User: The target is a Streptomyces PucR C-terminal helix-turn-helix domain-containing protein.

Target sequence: MPHTTPPIPGEGSAPATLERLLAAVPADVRAVFSARTLRPLLPEHDRTGTLLHTLETFLHHDASWSRTAAALHLHVNTVRYRIHRIEHLTGRDLTRLSHRLDLRAALLCRAGAGEGAA

Starting nanobody: QVQLVESGGGLVQAGGSLRLSCAASGFTSSSFVMGWYRQAPGKEREFVAAIILRNGYTYYADSVKGRFTISRDNAKNTVYLQMNSLKPEDTAVYYCAVDLGTDPYDVSEAAYWGQGTQVTVSS

This is the structural model for those sequences.
């Protein structure tokens, strides 16, 4: 009877994701990264949180203006306008994948630092 | 203090053209966007067009897209609205605005308004 190959350590758990990878980064490093990257969108600079929420939704929908507009119940023009405002404030270009990845990572770092398992 | 002065309104036949101007003064370097709105008699003020001052990106309401063009002259702190193929339903007072908040379609978010200029399109 041929032996089955033993599972690789950790194979029985969820696959590695960016979120789980970032959770292994020290909390102080995560906090500094998220604060620097998101600074103009944070409550001390945008009291309503509207731009931050729009950014989260936009990245969740794969940078789709129309799906973001549907999710937020807004005109597509309002989403385009807010994304350009976010670019102006952060100095990021949201048409570039590397910039979207930096912002996504910052959002994941912030969510892990501010909450999760209260 | 920001002051906005619109000009270029008037009476025009359907199918005609007009160009509106909005000259801004007291403008700060932090101003991000200027836009045009309009209000027909008995209707709410509605978004027409906007332009991002730094990079020139533009936004148009569906009802005017393809017929209207917003542009800017940063040296003169002026924005223009070129209105072509005008229809009677374009008849309204046209207002310039600065600092449109987070939603151009929510007119309550605009911070500064001009006095308005009347556009009348006859059939």
């Amino acid at each position: 009877m041929p032996h089955t190959t033993p599972p690789i350590p950790g194979e029985g758990s969820a696959p590695a994701t960016l979120e789980r990878l970032l959770a292994a980064v020290p909390a102080d490093v995560r906090a500094v990264f998220s604060a620097r990257t998101l600074r103009p969108l944070l409550p001390e600079h945008d009291r309503t949180g509207t731009l931050l929420h729009t950014l989260e939704t936009f990245l969740h929908h794969d940078a789709s203006w129309s799906r973001t507009a549907a999710a937020l119940h807004l005109h597509v023009n309002t989403v385009r306008y807010r994304i350009h405002r976010i670019e102006h404030l952060t100095g990021r270009d949201l048409t570039r994948l590397s910039h979207r990845l930096d912002l996504r990572a910052a959002l994941l770092c912030r969510a892990g630092a501010g909450e999760g398992a209260a | 203090q920001v002051q906005l002065v619109e000009s270029g309104g008037g009476l025009v036949q359907a199918g005609g053209s007009l160009r509106l101007s909005c000259a801004a003064s007291g403008f700060t370097s932090s101003s991000f966007v200027m836009g045009w709105y309009r209000q027909a008699p008995g209707k709410e003020r509605e978004f027409v067009a906007a332009i991002i001052l730094r990079n020139g990106y533009t936004y148009y309401a569906d009802s005017v897209k393809g017929r209207f063009t917003i542009s800017r002259d940063n040296a003169k702190n002026t924005v223009y609205l070129q209105m072509n193929s005008l229809k009677p339903e374009d008849t309204a007072v046209y207002y310039c605005a600065v600092d449109l908040g987070t939603d151009p379609y929510d007119v309550s978010e605009a911070a500064y308004w001009g006095q308005g200029t009347q556009v009348t399109v006859s059939s």

All structures and outcomes here are computed predictions, unconfirmed by experiment.

Numbering the nanobody sequentially, is complex formation favoured or disfavoured by R54K, T58I and Y59R together?

Reply: Strongly disfavoured, the prediction says. Of these CDR2 residues, R54 and T58 only graze the target, whereas Y59 rests against target R80 and Y81 and hydrogen bonds to H84. The mutant has no reliable placement. Arginine beside target R80 may be repelled, but no replacement is isolated. The starting design remains the reference.

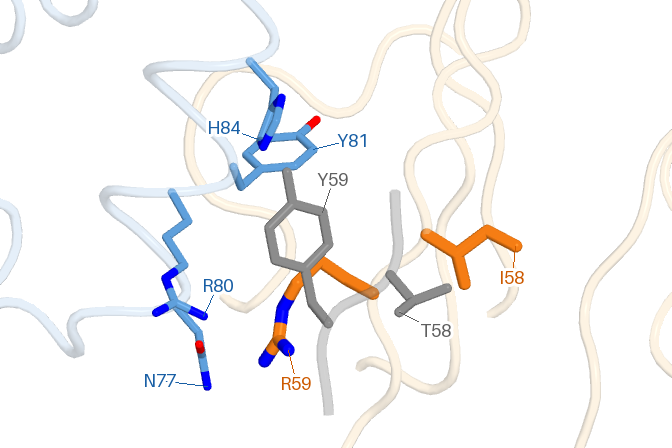
Y59R and T58I are shown near target N77, R80, Y81 and H84, with old side chains gray, new ones orange and target residues blue. In every panel, a dashed line is a polar contact in that particular model; some don't hold up in repeat predictions, and the text doesn't count them.

User: Does Y59S make the binder less effective?

Reply: Yes, far less effective in the model. Serine loses the ring's contacts and merely brushes target N77. Binder I52 and R54 gain contacts, but F32 leaves target Y81 and R85. A small side chain probably cannot fill this space.

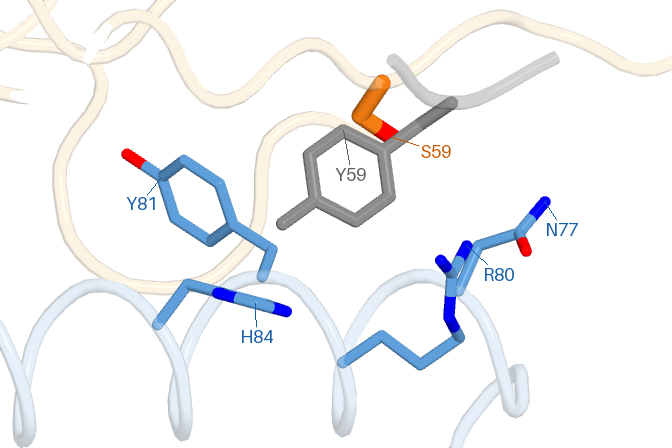
Y59S is shown with target N77, R80, Y81 and H84.

User: Say whether V33A with V107S hurts or helps binding.

Reply: It helps predicted binding, and this mutant becomes the reference. In CDR1, alanine touches target Y81 just as valine does, while binder position 107 makes no consistent contact either way. The contacts leave the gain unexplained.

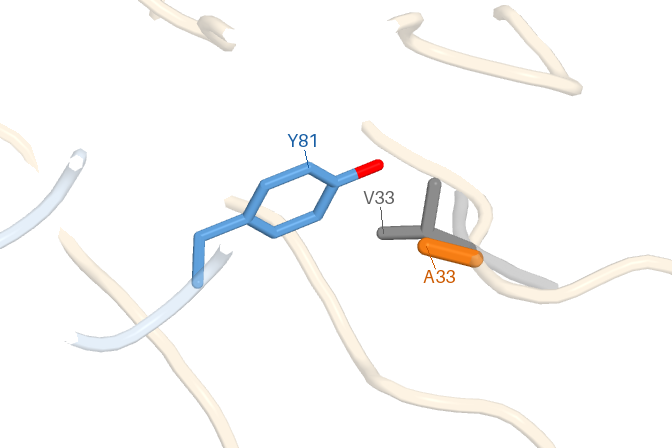
V33A is shown beside target Y81.

User: True or false: the A33I mutant binds less tightly than the reference.

Reply: True, it is predicted to bind less tightly. Isoleucine still meets target Y81, but binder T102 stops packing against target R82. The extra bulk may nudge CDR3 out of place.

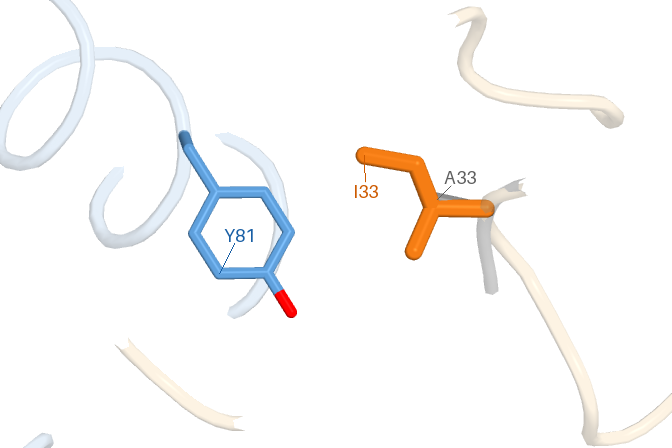
A33I is shown beside target Y81.

User: Do Y57Q, Y59K and P104L together favour binding or disfavour it?

Reply: They heavily disfavour predicted binding. Three rings go at once: Y57 from target H84, Y59 from target N77, R80, Y81 and H84, and P104 from target T78 and Y81. No dependable complex emerges, and the blame cannot be divided.

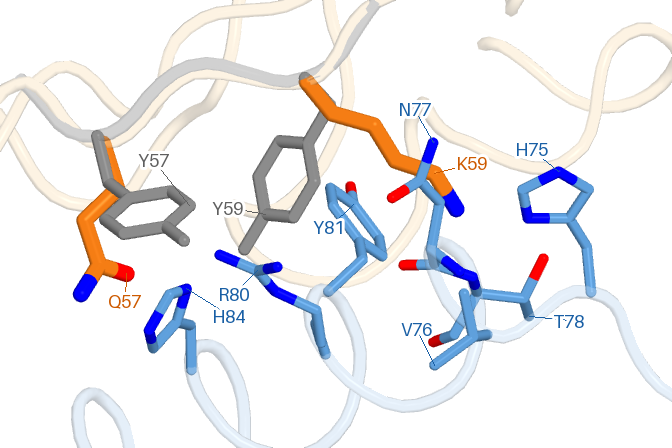
Y59K and Y57Q are overlaid on the reference pose near target N77, R80, Y81 and H84.

User: Would S31I, D103N and Y105F be worth keeping?

Reply: No, computed binding declines. Binder position 31 stays off the target, and N103 keeps aspartate's hydrogen bond to target T78. Lacking a hydroxyl, F105 in CDR3 loses the hydrogen bonds to target H75 and N77, retaining only packing against N77. Backbone bonds from binder Y60 and G101 to target N77 and Y81 also disappear.

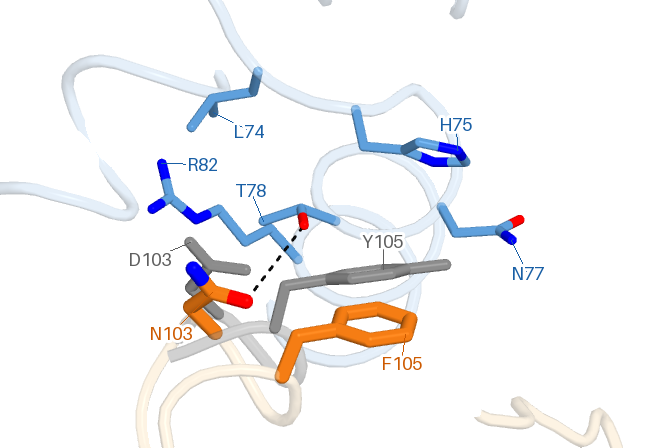
Y105F and D103N are shown with target H75, N77, T78 and R82.

User: Is complex formation favoured or disfavoured by F32H, T102K and P104T?

Reply: Greatly disfavoured, with no trustworthy pose predicted. In the reference, F32 spans target Y81, H84, R85 and H88, T102 meets target T50, L51 and R82, and P104 covers target T78 and Y81. More polar side chains may spoil this packing, particularly a lysine near R82.

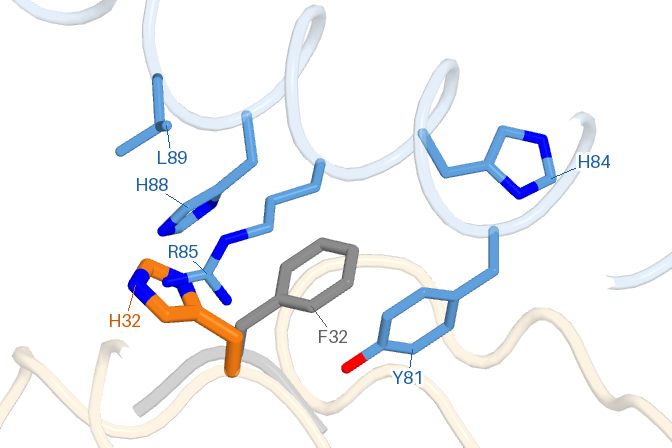
F32H is overlaid on the reference pose near target Y81, H84, R85 and H88.

User: Do A33V, D103N and Y105F make the binder less effective?

Reply: Yes, less effective as modelled. V33 still touches target Y81, and N103 moves its hydrogen bond from target T78 to R82. F105 lies against target N77, T78 and Y81, but again loses both hydrogen bonds, and binder Y60 again loses its own. The repetition suggests that the hydroxyl matters.

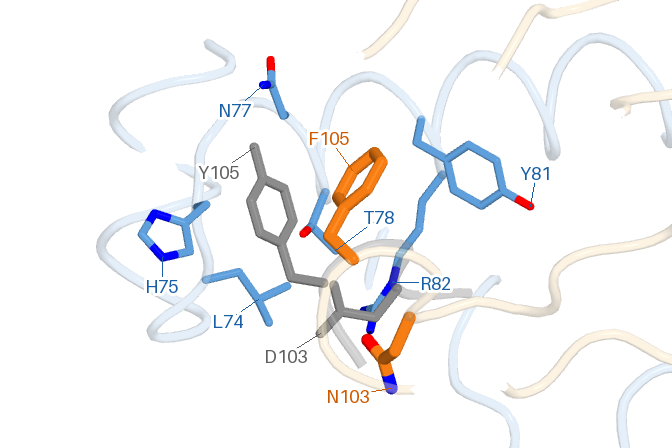
Y105F and D103N are shown with target H75, N77, T78, Y81 and R82.

User: Does L100F hurt or help?

Reply: It hurts predicted binding. This CDR3 residue keeps its packing against target Y81 and even adds a backbone hydrogen bond to it, so the contacts do not account for the decline.

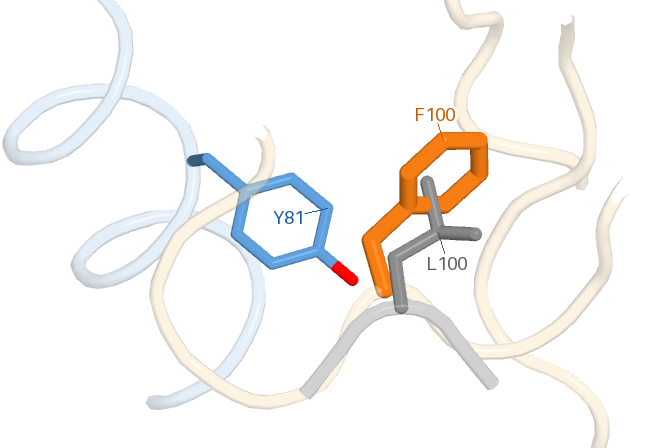
L100F is shown beside target Y81.

User: True or false: Y59R with T102V loosens binding.

Reply: True, predicted binding is far weaker, with no convincing placement. Arginine again replaces the ring beside target R80 with a like charge. Valine removes threonine's hydroxyl near target T50, L51 and R82, though its share of the loss is unknown.

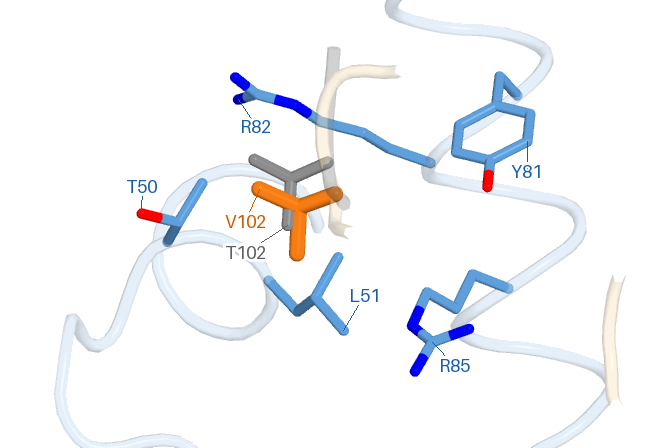
T102V is shown with target T50, L51 and R82.

User: Does Y59H favour binding or disfavour it?

Reply: It sharply disfavours binding in the model. Histidine keeps the packing against target R80 and Y81 and the hydrogen bond to H84. However, it leaves target N77, and binder Y105 loses its bond to target H75. Bonding to H84 is apparently not enough, and a larger, less polar ring may matter more.

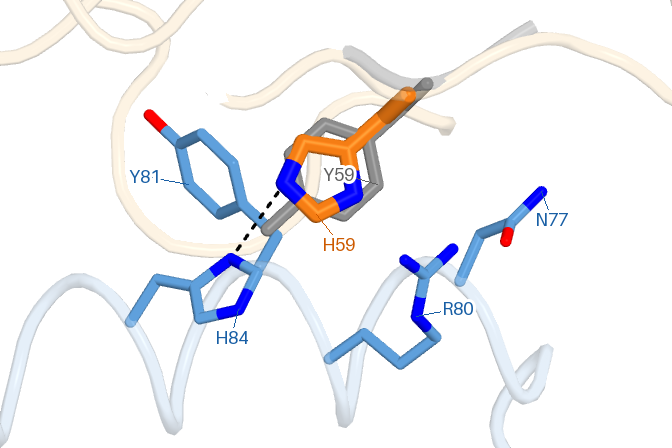
Y59H is shown with target N77, R80, Y81 and H84.

User: Would Y57S, Y59R and Y105V be worth adopting?

Reply: No, expected binding falls steeply, and no pose is reliable. These three tyrosines together cover target H75, N77, R80, Y81 and H84, so removing them probably strips away much of the interface.

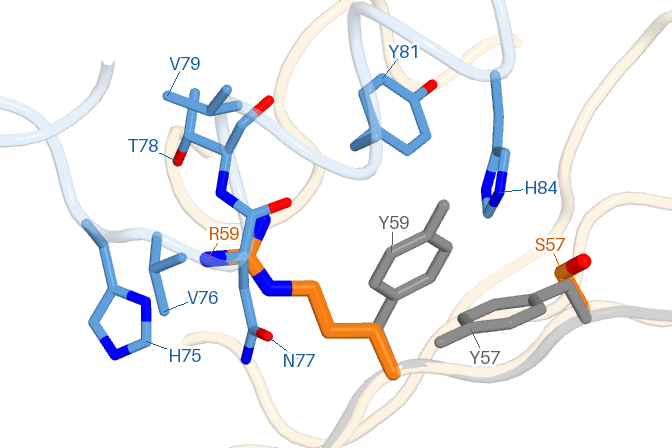
Y59R and Y57S are overlaid on the reference pose near target H75, N77, Y81 and H84.

User: Is complex formation favoured or disfavoured by Y57P?

Reply: Favoured in the prediction, so Y57P joins V33A and V107S in the reference. Proline sits against target H84, as tyrosine does. The contacts show no reason for the gain, although proline might stiffen CDR2 in a useful shape.

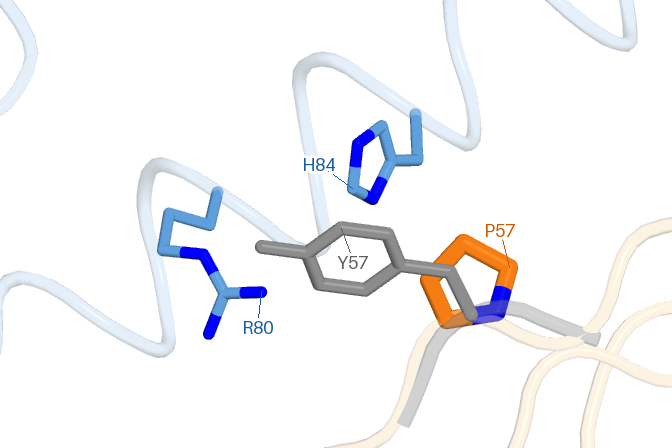
Y57P is shown with target R80 and H84.

User: Does D106E make the binder less effective?

Reply: Yes, it is predicted to be far less effective. D106 has no consistent target contact, and glutamate only skims target T78. Other contacts shift: among the gains is a salt bridge from binder D103 to target R82, while binder I52, Y60 and T102 lose their hold on target H84, N77 and T50, respectively. The longer side chain may disturb how CDR3 sits.

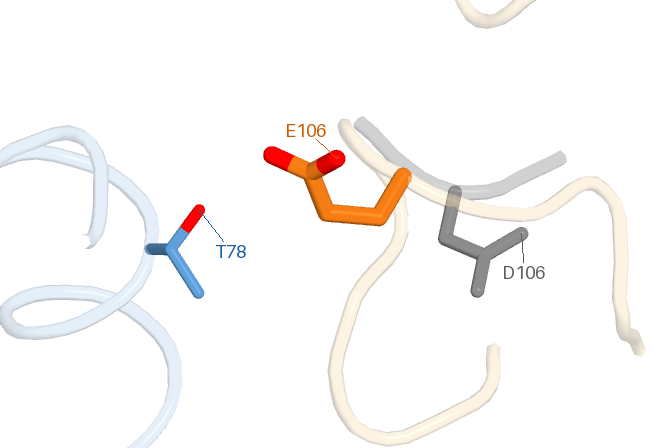
D106E is shown beside target T78.

User: Say whether P57L with P104V hurts or helps.

Reply: It badly hurts computed binding. L57 still touches target H84. V104 keeps target Y81 but loses T78, and binder G101 loses its backbone bond to Y81. Either proline may be supporting its loop's shape.

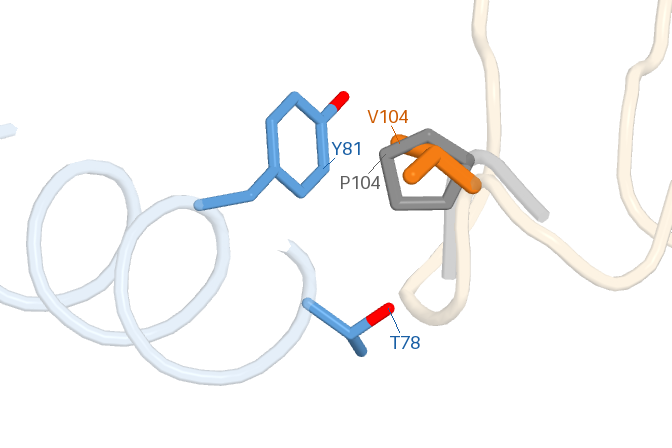
P104V is shown with target T78 and Y81.

User: True or false: D103N alone weakens binding.

Reply: False; predicted binding is roughly equal, and the reference stands. Both side chains touch target T78 and hydrogen bond to it, so the charge seems dispensable. This points toward Y105F in the two earlier mutants carrying both replacements, though their background differs.

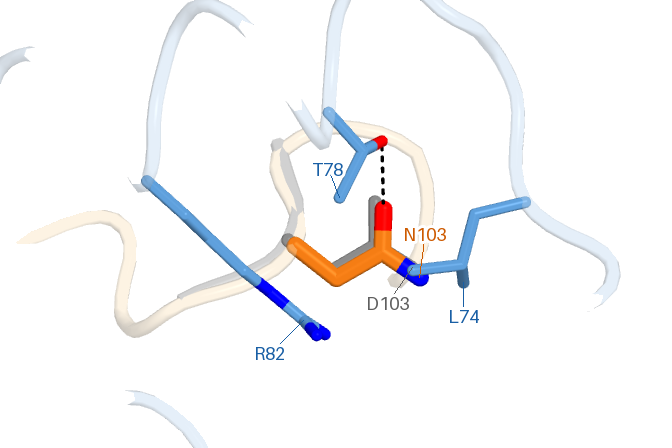
D103N is shown with target L74, T78 and R82.

User: Do Y59F, T102F and D103N together favour binding or disfavour it?

Reply: They favour predicted binding, and all three enter the reference. F59 gives up the hydrogen bond but still lies against target N77, R80, Y81 and H84. F102 keeps target T50, L51 and the backbone bond to R82, trading its packing against R82 for D46 and R85. N103 holds target T78, and binder R54 gains contact with target H88. The wider reach of F102 plausibly helps, but no mutant isolates it.

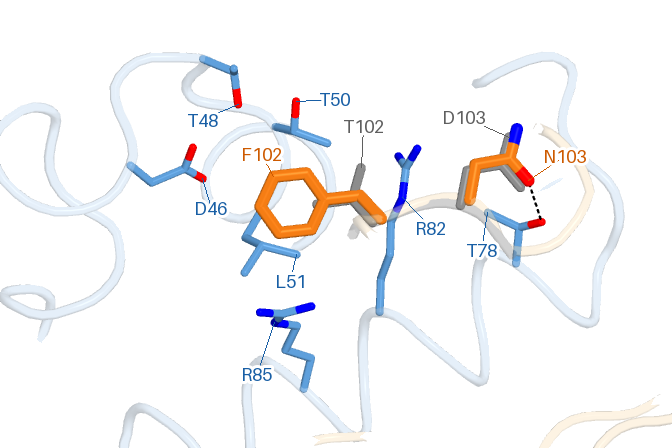
T102F and D103N are shown with target D46, T50, L51, T78, R82 and R85.

User: Which design is best overall?

Reply: The one carrying V33A, Y57P, Y59F, T102F, D103N and V107S, which has a confidently modelled interface and is predicted to bind far better than the start.

Its sequence: QVQLVESGGGLVQAGGSLRLSCAASGFTSSSFAMGWYRQAPGKEREFVAAIILRNGPTFYADSVKGRFTISRDNAKNTVYLQMNSLKPEDTAVYYCAVDLGFNPYDSSEAAYWGQGTQVTVSS

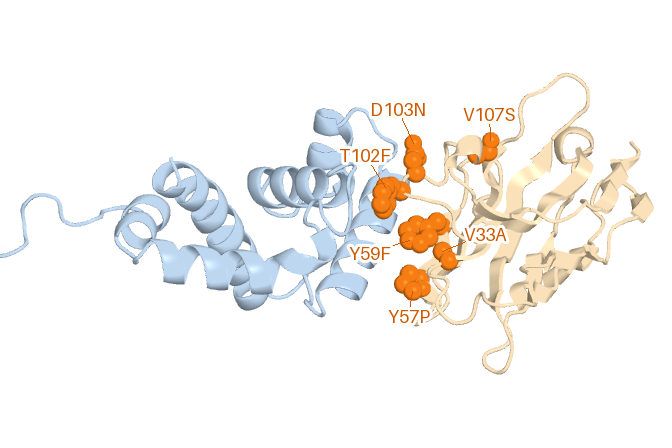
The whole final complex is shown with the target pale blue, the binder pale orange and side chains that differ from the start as orange spheres.

User: What does this target want from a binder?

Reply: The predictions favour rings laid along the target helix from N77 to H88, with binder F32, F59 and P104 gathered around target Y81. Binder position 59 appears to need tyrosine or phenylalanine, and position 33 prefers alanine to isoleucine. Proline suits 57, phenylalanine fits at 102, and either aspartate or asparagine serves at 103. Tyrosine seems preferable at 105, where it hydrogen bonds to target H75 and N77.

The predictions argue against serine or histidine at 59, phenylalanine at 100 and glutamate at 106. On the weaker evidence of combined replacements, they also discourage removing binder P104 or placing positive charge at 59 or 102, beside the target's arginines.